Editing a nanobody against an FCB group esterase

The surface this nanobody covers takes in the target's N-terminal stretch, helical patches bearing aromatic and aliphatic side chains, and a set of strands with an adjoining polar loop. The target is an esterase from the FCB group of bacteria, and the sequence used here may be just one domain of it.

Target sequence: MAYTTNPIRVRYSDTDQMGYMHHSNYLRFFEIARLEWLSALKISYLEMEKNGIWLPVVSAKVAFKAPSYFDDELVVTVHLEAPPTASLLFSYQIHNQHQKQVCEGVTKLAFLDAQRQRPRRCPESLYKALTPYF

Starting nanobody: QVKLQESGGGLVQPGGSLRLSCASSVPLNFFTTMGWYRQAPGKQRELVAGINNRRTTDYADSVKGRFTISRDDAKNTVFLQMNSLTTEDTAVYYCNAKAIVRGREEDYWGQGTQVTVSS

Folding the sequences together gives this model.
Amino acid sequence: MAYTTNPIRVRYSDTDQMGYMHHSNYLRFFEIARLEWLSALKISYLEMEKNGIWLPVVSAKVAFKAPSYFDDELVVTVHLEAPPTASLLFSYQIHNQHQKQVCEGVTKLAFLDAQRQRPRRCPESLYKALTPYF
Amino acid sequence: QVKLQESGGGLVQPGGSLRLSCASSVPLNFFTTMGWYRQAPGKQRELVAGINNRRTTDYADSVKGRFTISRDDAKNTVFLQMNSLTTEDTAVYYCNAKAIVRGREEDYWGQGTQVTVSS
């Protein structure tokens, strides 16, 4: 199942001198989407970090399809592309208020054991919470 | 599994009001569209009202101005406020939600709630 964020309004601080949303903000919107998803599933990202499980982004790909402007309302649709392993593979599509796709992308995140400083598997509680959605 | 549970149906006099609720077992953000359909005896099921994740609404002509669909994402619930009811509104009302699952559109349906408008 894909998750679609609540609308994210493009603010003046998101735009550059050309009057367009700066392309770096699309990665920030991807982060909003995956954090909103975890929150909607009642999974505390902060609690996971307190328990020594870190989830850094290890790669990203972004394709820019159309510009976004101040006051646009964007939604991010996030897909979990595969069952969780030692990593999470997310894909994203961003649409504006006219239902036009402005961006798409992929992020890969890796689970790290903070104490051992090495990869680990997805926590069982998170795996179970994600099962309906992959 | 996705489950939809309707409530709020019942018997009401003409000119009265009812509020239907549809509780989802999953966050509403997993649906592309949610809505209400109704089926009167001997008739086909028809769309009454729909709402998408941008809060864009759609209404059947027969209910425009009388019915209002809304959603509460914190409660995973969609509502149908029905005002100025007539006997023509008597039907079983079904909650519907649509989602994209593995690239295919899937429909989810509640069991229905009876609305009866009579004096």

All structures and effects on binding here are a model's predictions, not measurements. Residues are numbered sequentially along each chain, not by an antibody scheme. Each design edits the reference, meaning the best binder so far, and is compared with it.

1. Q: What happens with Asn53→Pro in the binder's CDR2? A: The edit is predicted to be harmful. Asn53 only grazes the target's Thr4 and Pro7, and with proline the model finds no convincing placement for the binder. Such light contacts do not explain the loss. The starting design remains the reference.

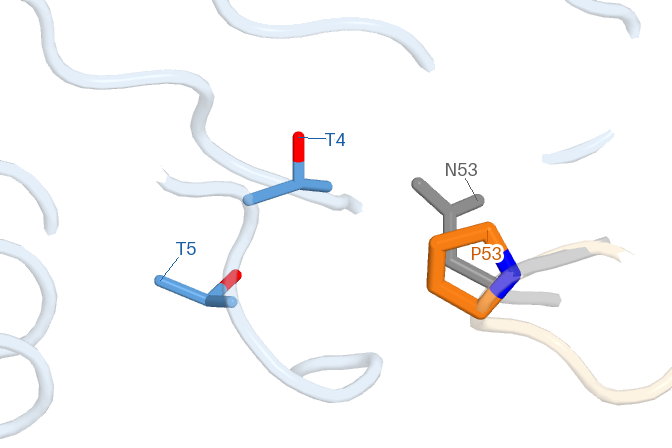
Asn53→Pro near target Thr4 and Thr5, with the old side chain in gray, the new one in orange and target residues in blue. Each close-up shows one of several predicted models, with close polar atoms joined by dashes; only those that persist from model to model count as bonds in the text.

2. Q: How does Pro27→Asn in CDR1 fare? A: It is predicted to be very damaging. Pro27 rests against the target's helical Ala40, while the variant has no reliable bound arrangement. Asparagine is more polar and more flexible than proline, so this version of the binder may depend on the ring's small nonpolar contact or its stiffness.

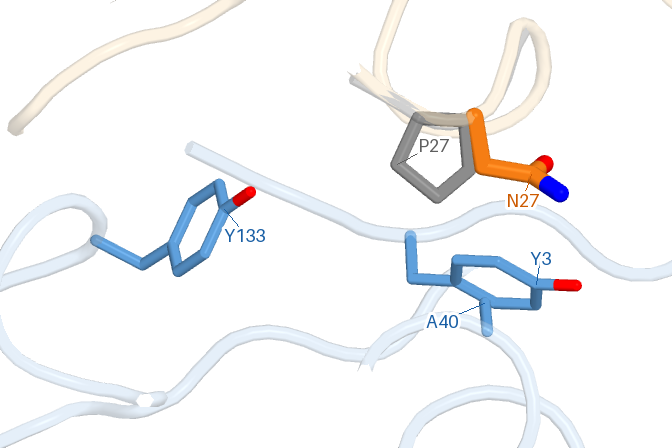
Pro27→Asn with target Tyr3, Ala40 and Tyr133.

3. Q: What about Arg54→Asp in CDR2 together with Ile100→Arg in CDR3? A: The pair is predicted to be very harmful. Arg54 hydrogen bonds to the backbone of target Glu73, His95 and Asn96 and lies against Val75, whereas Ile100 just brushes Met1 and Ala2. The variant cannot be placed with confidence. A short, negative aspartate is probably a poor substitute near Glu73, but either edit could be responsible.

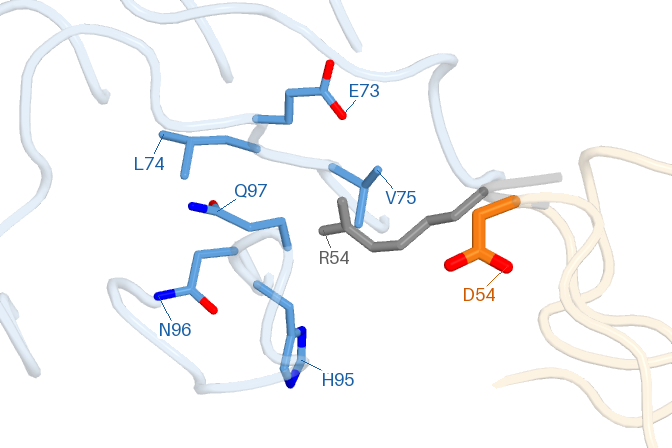
Arg54→Asp with target Glu73, Leu74, Val75, His95, Asn96 and Gln97.

4. Q: What does Val26→Gln do in CDR1? A: A strongly damaging effect is predicted. Val26 makes only glancing contact with the target's Tyr133, yet no dependable complex emerges with glutamine. The compact, branched valine may help shape CDR1, though the contacts alone offer no explanation.

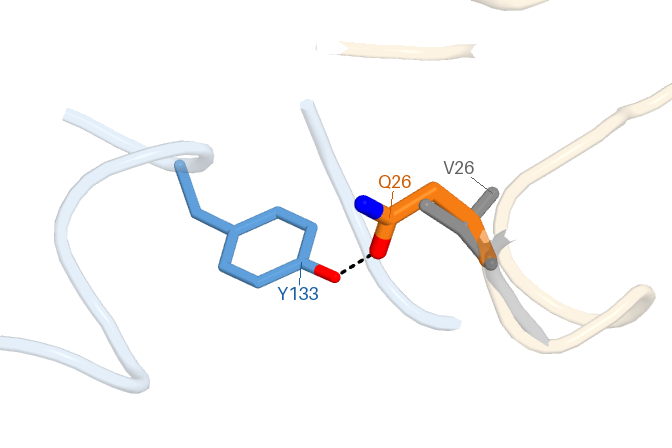
Val26→Gln beside target Tyr133.

5. Q: How do Phe30→Tyr in CDR1 and Arg102→Leu in CDR3 fare together? A: They are predicted to be highly damaging. Phe30 nestles among the target's Met1, Ala2, Tyr3, Trp37, Leu41 and Tyr133, while Arg102 has no consistent partner. With both edits, the binder's position becomes uncertain. Tyrosine's hydroxyl could be awkward in such a nonpolar site, but its effect cannot be separated from that of the leucine.

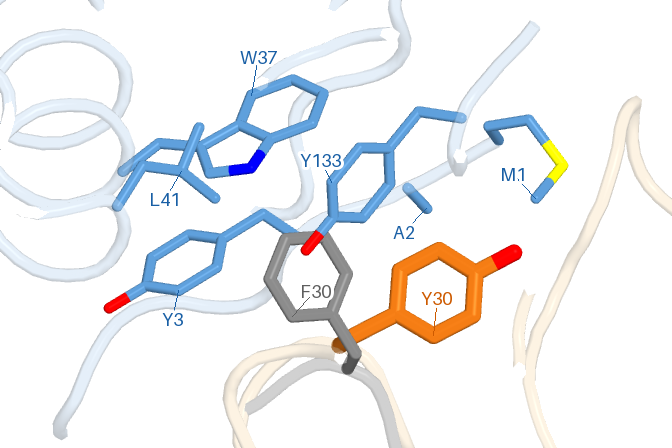
Phe30→Tyr with target Met1, Ala2, Tyr3, Trp37, Leu41 and Tyr133.

6. Q: What follows from Asn29→Arg in CDR1? A: The edit is predicted to be severely harmful. Asn29 lies against the target's Tyr3, pairs backbone to backbone with Thr4, and makes further hydrogen bonds to the Thr4 backbone and to Asn6. Arginine yields no trustworthy complex. A short amide can both donate and accept hydrogen bonds close to the main chain, which a long, charged side chain probably cannot reproduce.

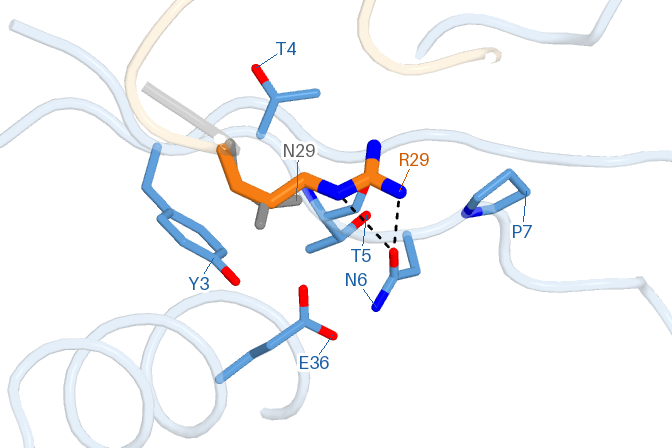
Asn29→Arg with target Tyr3, Thr4, Thr5, Asn6, Pro7 and Glu36.

7. Q: What is the effect of Phe30→Leu in CDR1? A: This design is predicted to be very damaging to binding. Phe30 bridges the target's N-terminus and its helical Trp37, Leu41 and Tyr133, and the leucine variant finds no clear seat on the target. Leucine is nonpolar too, so the site seems to need more than that, perhaps the size and flat face of a phenyl ring.

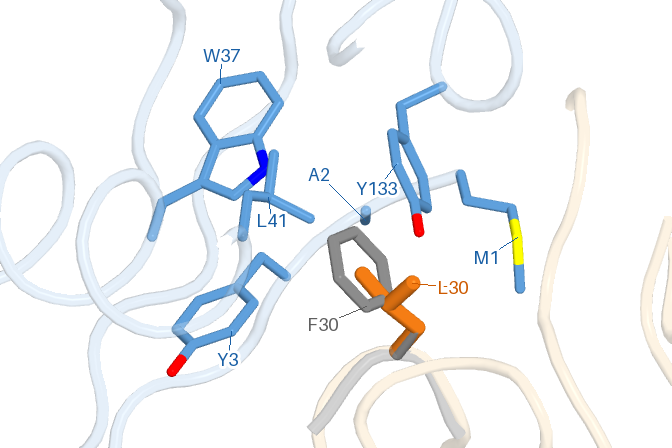
Phe30→Leu, laid onto the earlier design's pose, with target Met1, Ala2, Tyr3, Trp37, Leu41 and Tyr133.

8. Q: And Arg102→Tyr in CDR3? A: It is predicted to be strongly harmful. Arg102 has no lasting contact with the target in the reference, so the contacts do not show why tyrosine leaves the complex so uncertain. This does mean the position 102 edit in design 5 cannot be assumed innocent. The reference is still the starting design.

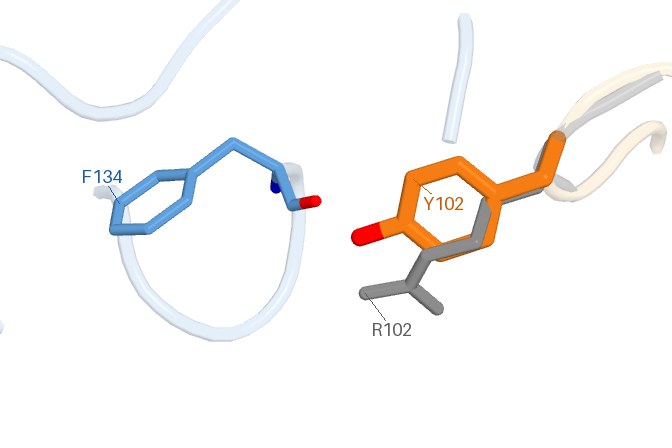
Arg102→Tyr, laid onto the earlier design's pose, near target Phe134.

9. Q: What comes of Met34→Leu in CDR1 with Arg54→Trp in CDR2? A: The combination is predicted to be advantageous, and it becomes the reference. Neither residue at position 34 steadily touches the target. Trp54 keeps hydrogen bonds to the backbone of target Glu73 and Asn96, drops the one to His95, and spreads over Glu73, Val75, His95, Asn96, Gln97 and Gln99. Elsewhere, binder Ile100 gains a backbone pairing with Ala2 and a contact with His79, while Pro27 eases away from Ala40. The broad indole ring plausibly covers this patch better than arginine, although Leu34 may contribute from within the nanobody.

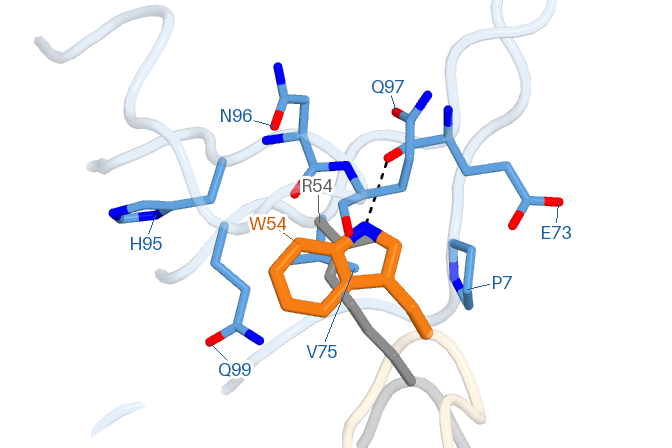
Arg54→Trp with target Pro7, Glu73, Val75, His95, Asn96, Gln97 and Gln99.

10. Q: How does Pro27→Asn fare on this reference? A: Here it is predicted to be tolerated, with no real change. Pro27 now scarcely reaches the target's Ala40, and Asn27 settles against it. Binder Asn29 trades one hydrogen bond to the Thr4 backbone for one to Tyr3, and Ile100 leaves His79. The contrast with design 2 suggests that proline matters less once the rest of the interface has changed. The edit is not kept.

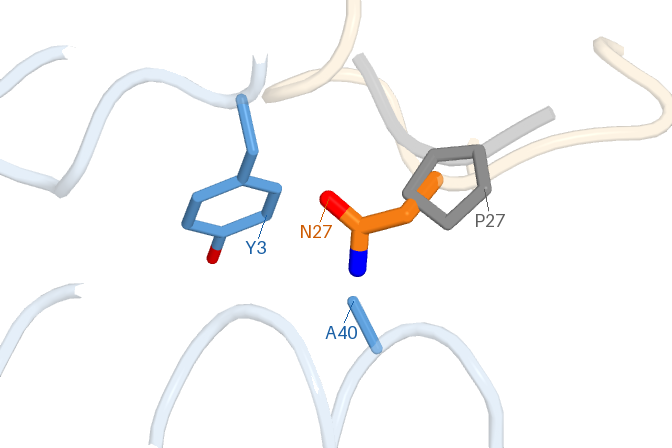
Pro27→Asn with target Tyr3 and Ala40.

11. Q: What happens with Phe30→Gly in CDR1? A: The change is predicted to be very harmful. In the reference, Phe30 contacts target Met1, Tyr3, Trp37, Leu41 and Tyr133, and with glycine no credible complex is found. Removing the side chain presumably leaves this nonpolar site empty and loosens the loop as well.

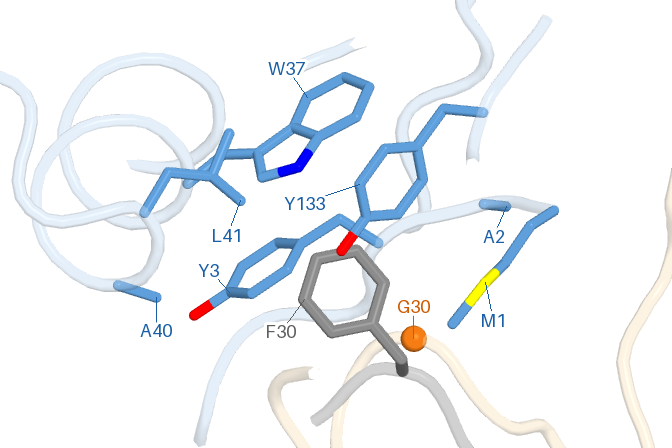
Phe30→Gly with target Met1, Ala2, Tyr3, Trp37, Ala40, Leu41 and Tyr133.

12. Q: What does Phe31→Leu do in CDR1? A: It is predicted to be helpful, and it joins Leu34 and Trp54 in the new reference. Phe31 leans on the target's Met1, whereas Leu31 has no steady target contact. Binder Arg102 gains a hydrogen bond to the backbone of target Phe134, and Ile100 loses its contact with His79. The benefit is probably indirect, with the smaller side chain perhaps letting the loops settle differently.

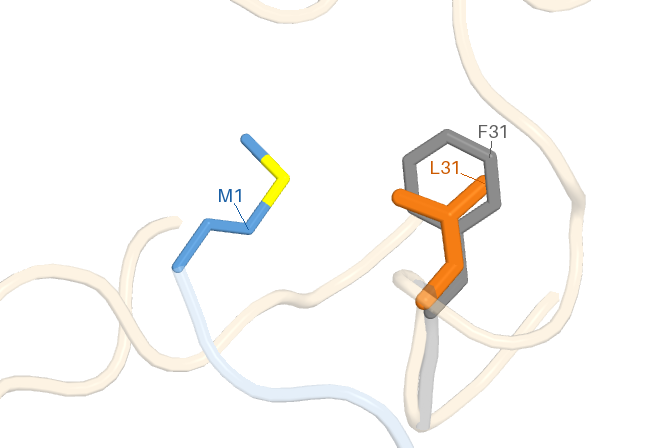
Phe31→Leu beside target Met1.

13. Q: What about Pro27→Asn with Leu31 in place? A: The edit is predicted to be harmless, leaving the design about level with the reference. Asn27 again rests on the target's Ala40, which proline only skims, and binder Asn29 again swaps a hydrogen bond to the Thr4 backbone for one to Tyr3. These small shifts appear to balance out, and the reference keeps Pro27.

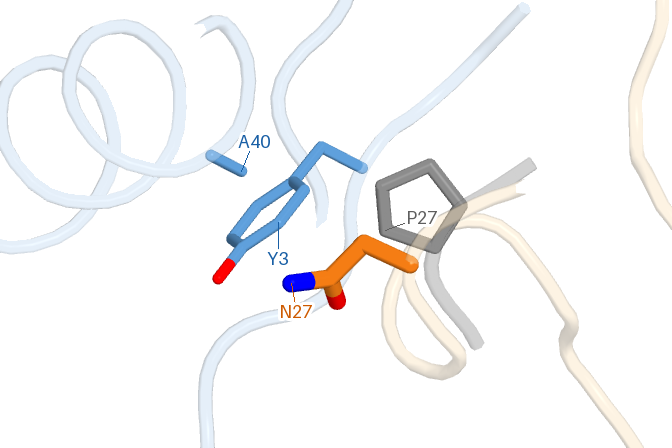
Pro27→Asn next to target Tyr3 and Ala40.

14. Q: How does Phe30→Gln in CDR1 fare? A: It is predicted to be severely damaging. The phenyl ring sits among target Met1, Tyr3, Trp37, Leu41 and Tyr133, and glutamine leaves the binder without a well-defined position. A flexible polar amide is likely a poor match for these neighbours. As with leucine and glycine, the result points to a need for the ring itself.

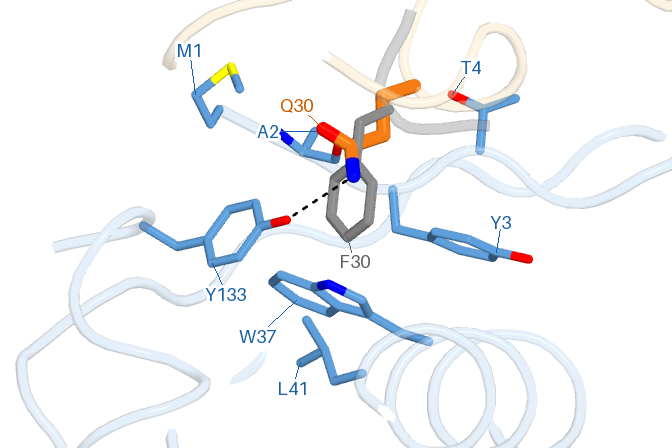
Phe30→Gln with target Met1, Ala2, Tyr3, Thr4, Trp37, Leu41 and Tyr133.

15. Q: What is the effect of Asn53→Pro in CDR2 on this reference? A: The edit is predicted to be advantageous, and it is kept. Asn53 now sits against the target's Thr4, and Pro53 does the same, while binder Arg102 loses its hydrogen bond to Phe134. The contacts do not account for the gain. Proline may hold CDR2 in a shape that suits the neighbouring Trp54, which was still arginine in design 1, where the same edit is predicted to be harmful.

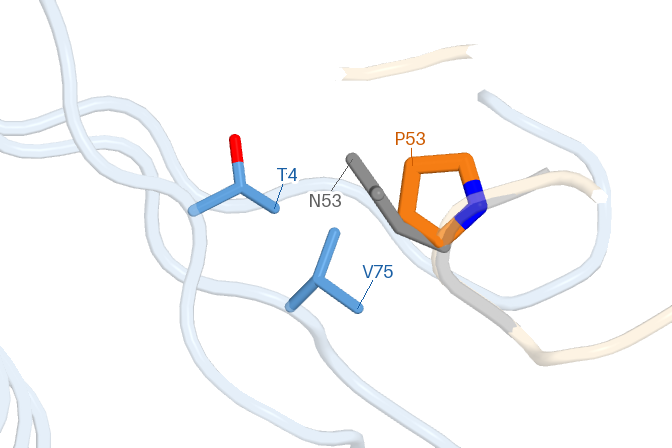
Asn53→Pro with target Thr4 and Val75.

The best design overall is design 15, which carries Phe31→Leu, Met34→Leu, Asn53→Pro and Arg54→Trp. It is predicted to be far better than the start, and its interface is modelled with confidence.

Final nanobody: QVKLQESGGGLVQPGGSLRLSCASSVPLNFLTTLGWYRQAPGKQRELVAGINPWRTTDYADSVKGRFTISRDDAKNTVFLQMNSLTTEDTAVYYCNAKAIVRGREEDYWGQGTQVTVSS

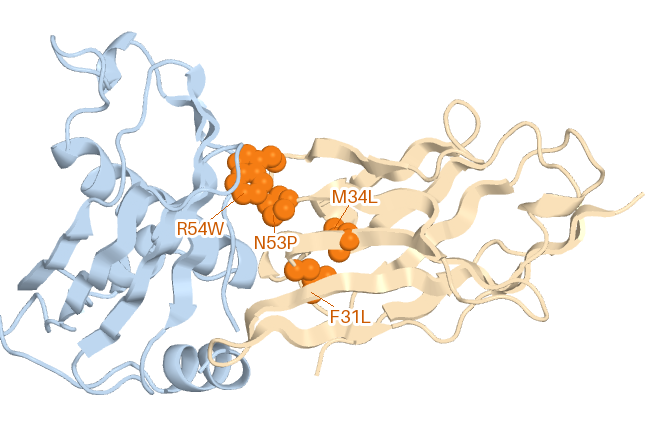
The whole final complex, with the target in pale blue, the binder in pale orange and the side chains that differ from the start as orange spheres.

So what does this target want from a binder? The predictions favor phenylalanine at binder position 30, among the target's Met1, Tyr3, Trp37, Leu41 and Tyr133, and a short amide at 29 to hydrogen bond with Thr4 and Asn6. In CDR2 they favor a broad tryptophan at 54, tested only alongside Leu34, covering Glu73, Val75 and the loop around Asn96. In that setting, with the smaller leucine at 31, proline suits position 53. Binder Val2 on Met1, Arg55 bonded to Asn6 and Ile100 paired with the Ala2 backbone complete the modelled interface.

The predictions argue against smaller or polar replacements for Phe30, arginine at 29 and the Asp54 and Arg100 pair. They also disfavor glutamine at 26 and tyrosine at 102, both tried only on the starting design. Positions 27 and 53 depend on their context, so an edit rejected on one reference can be worth trying on another.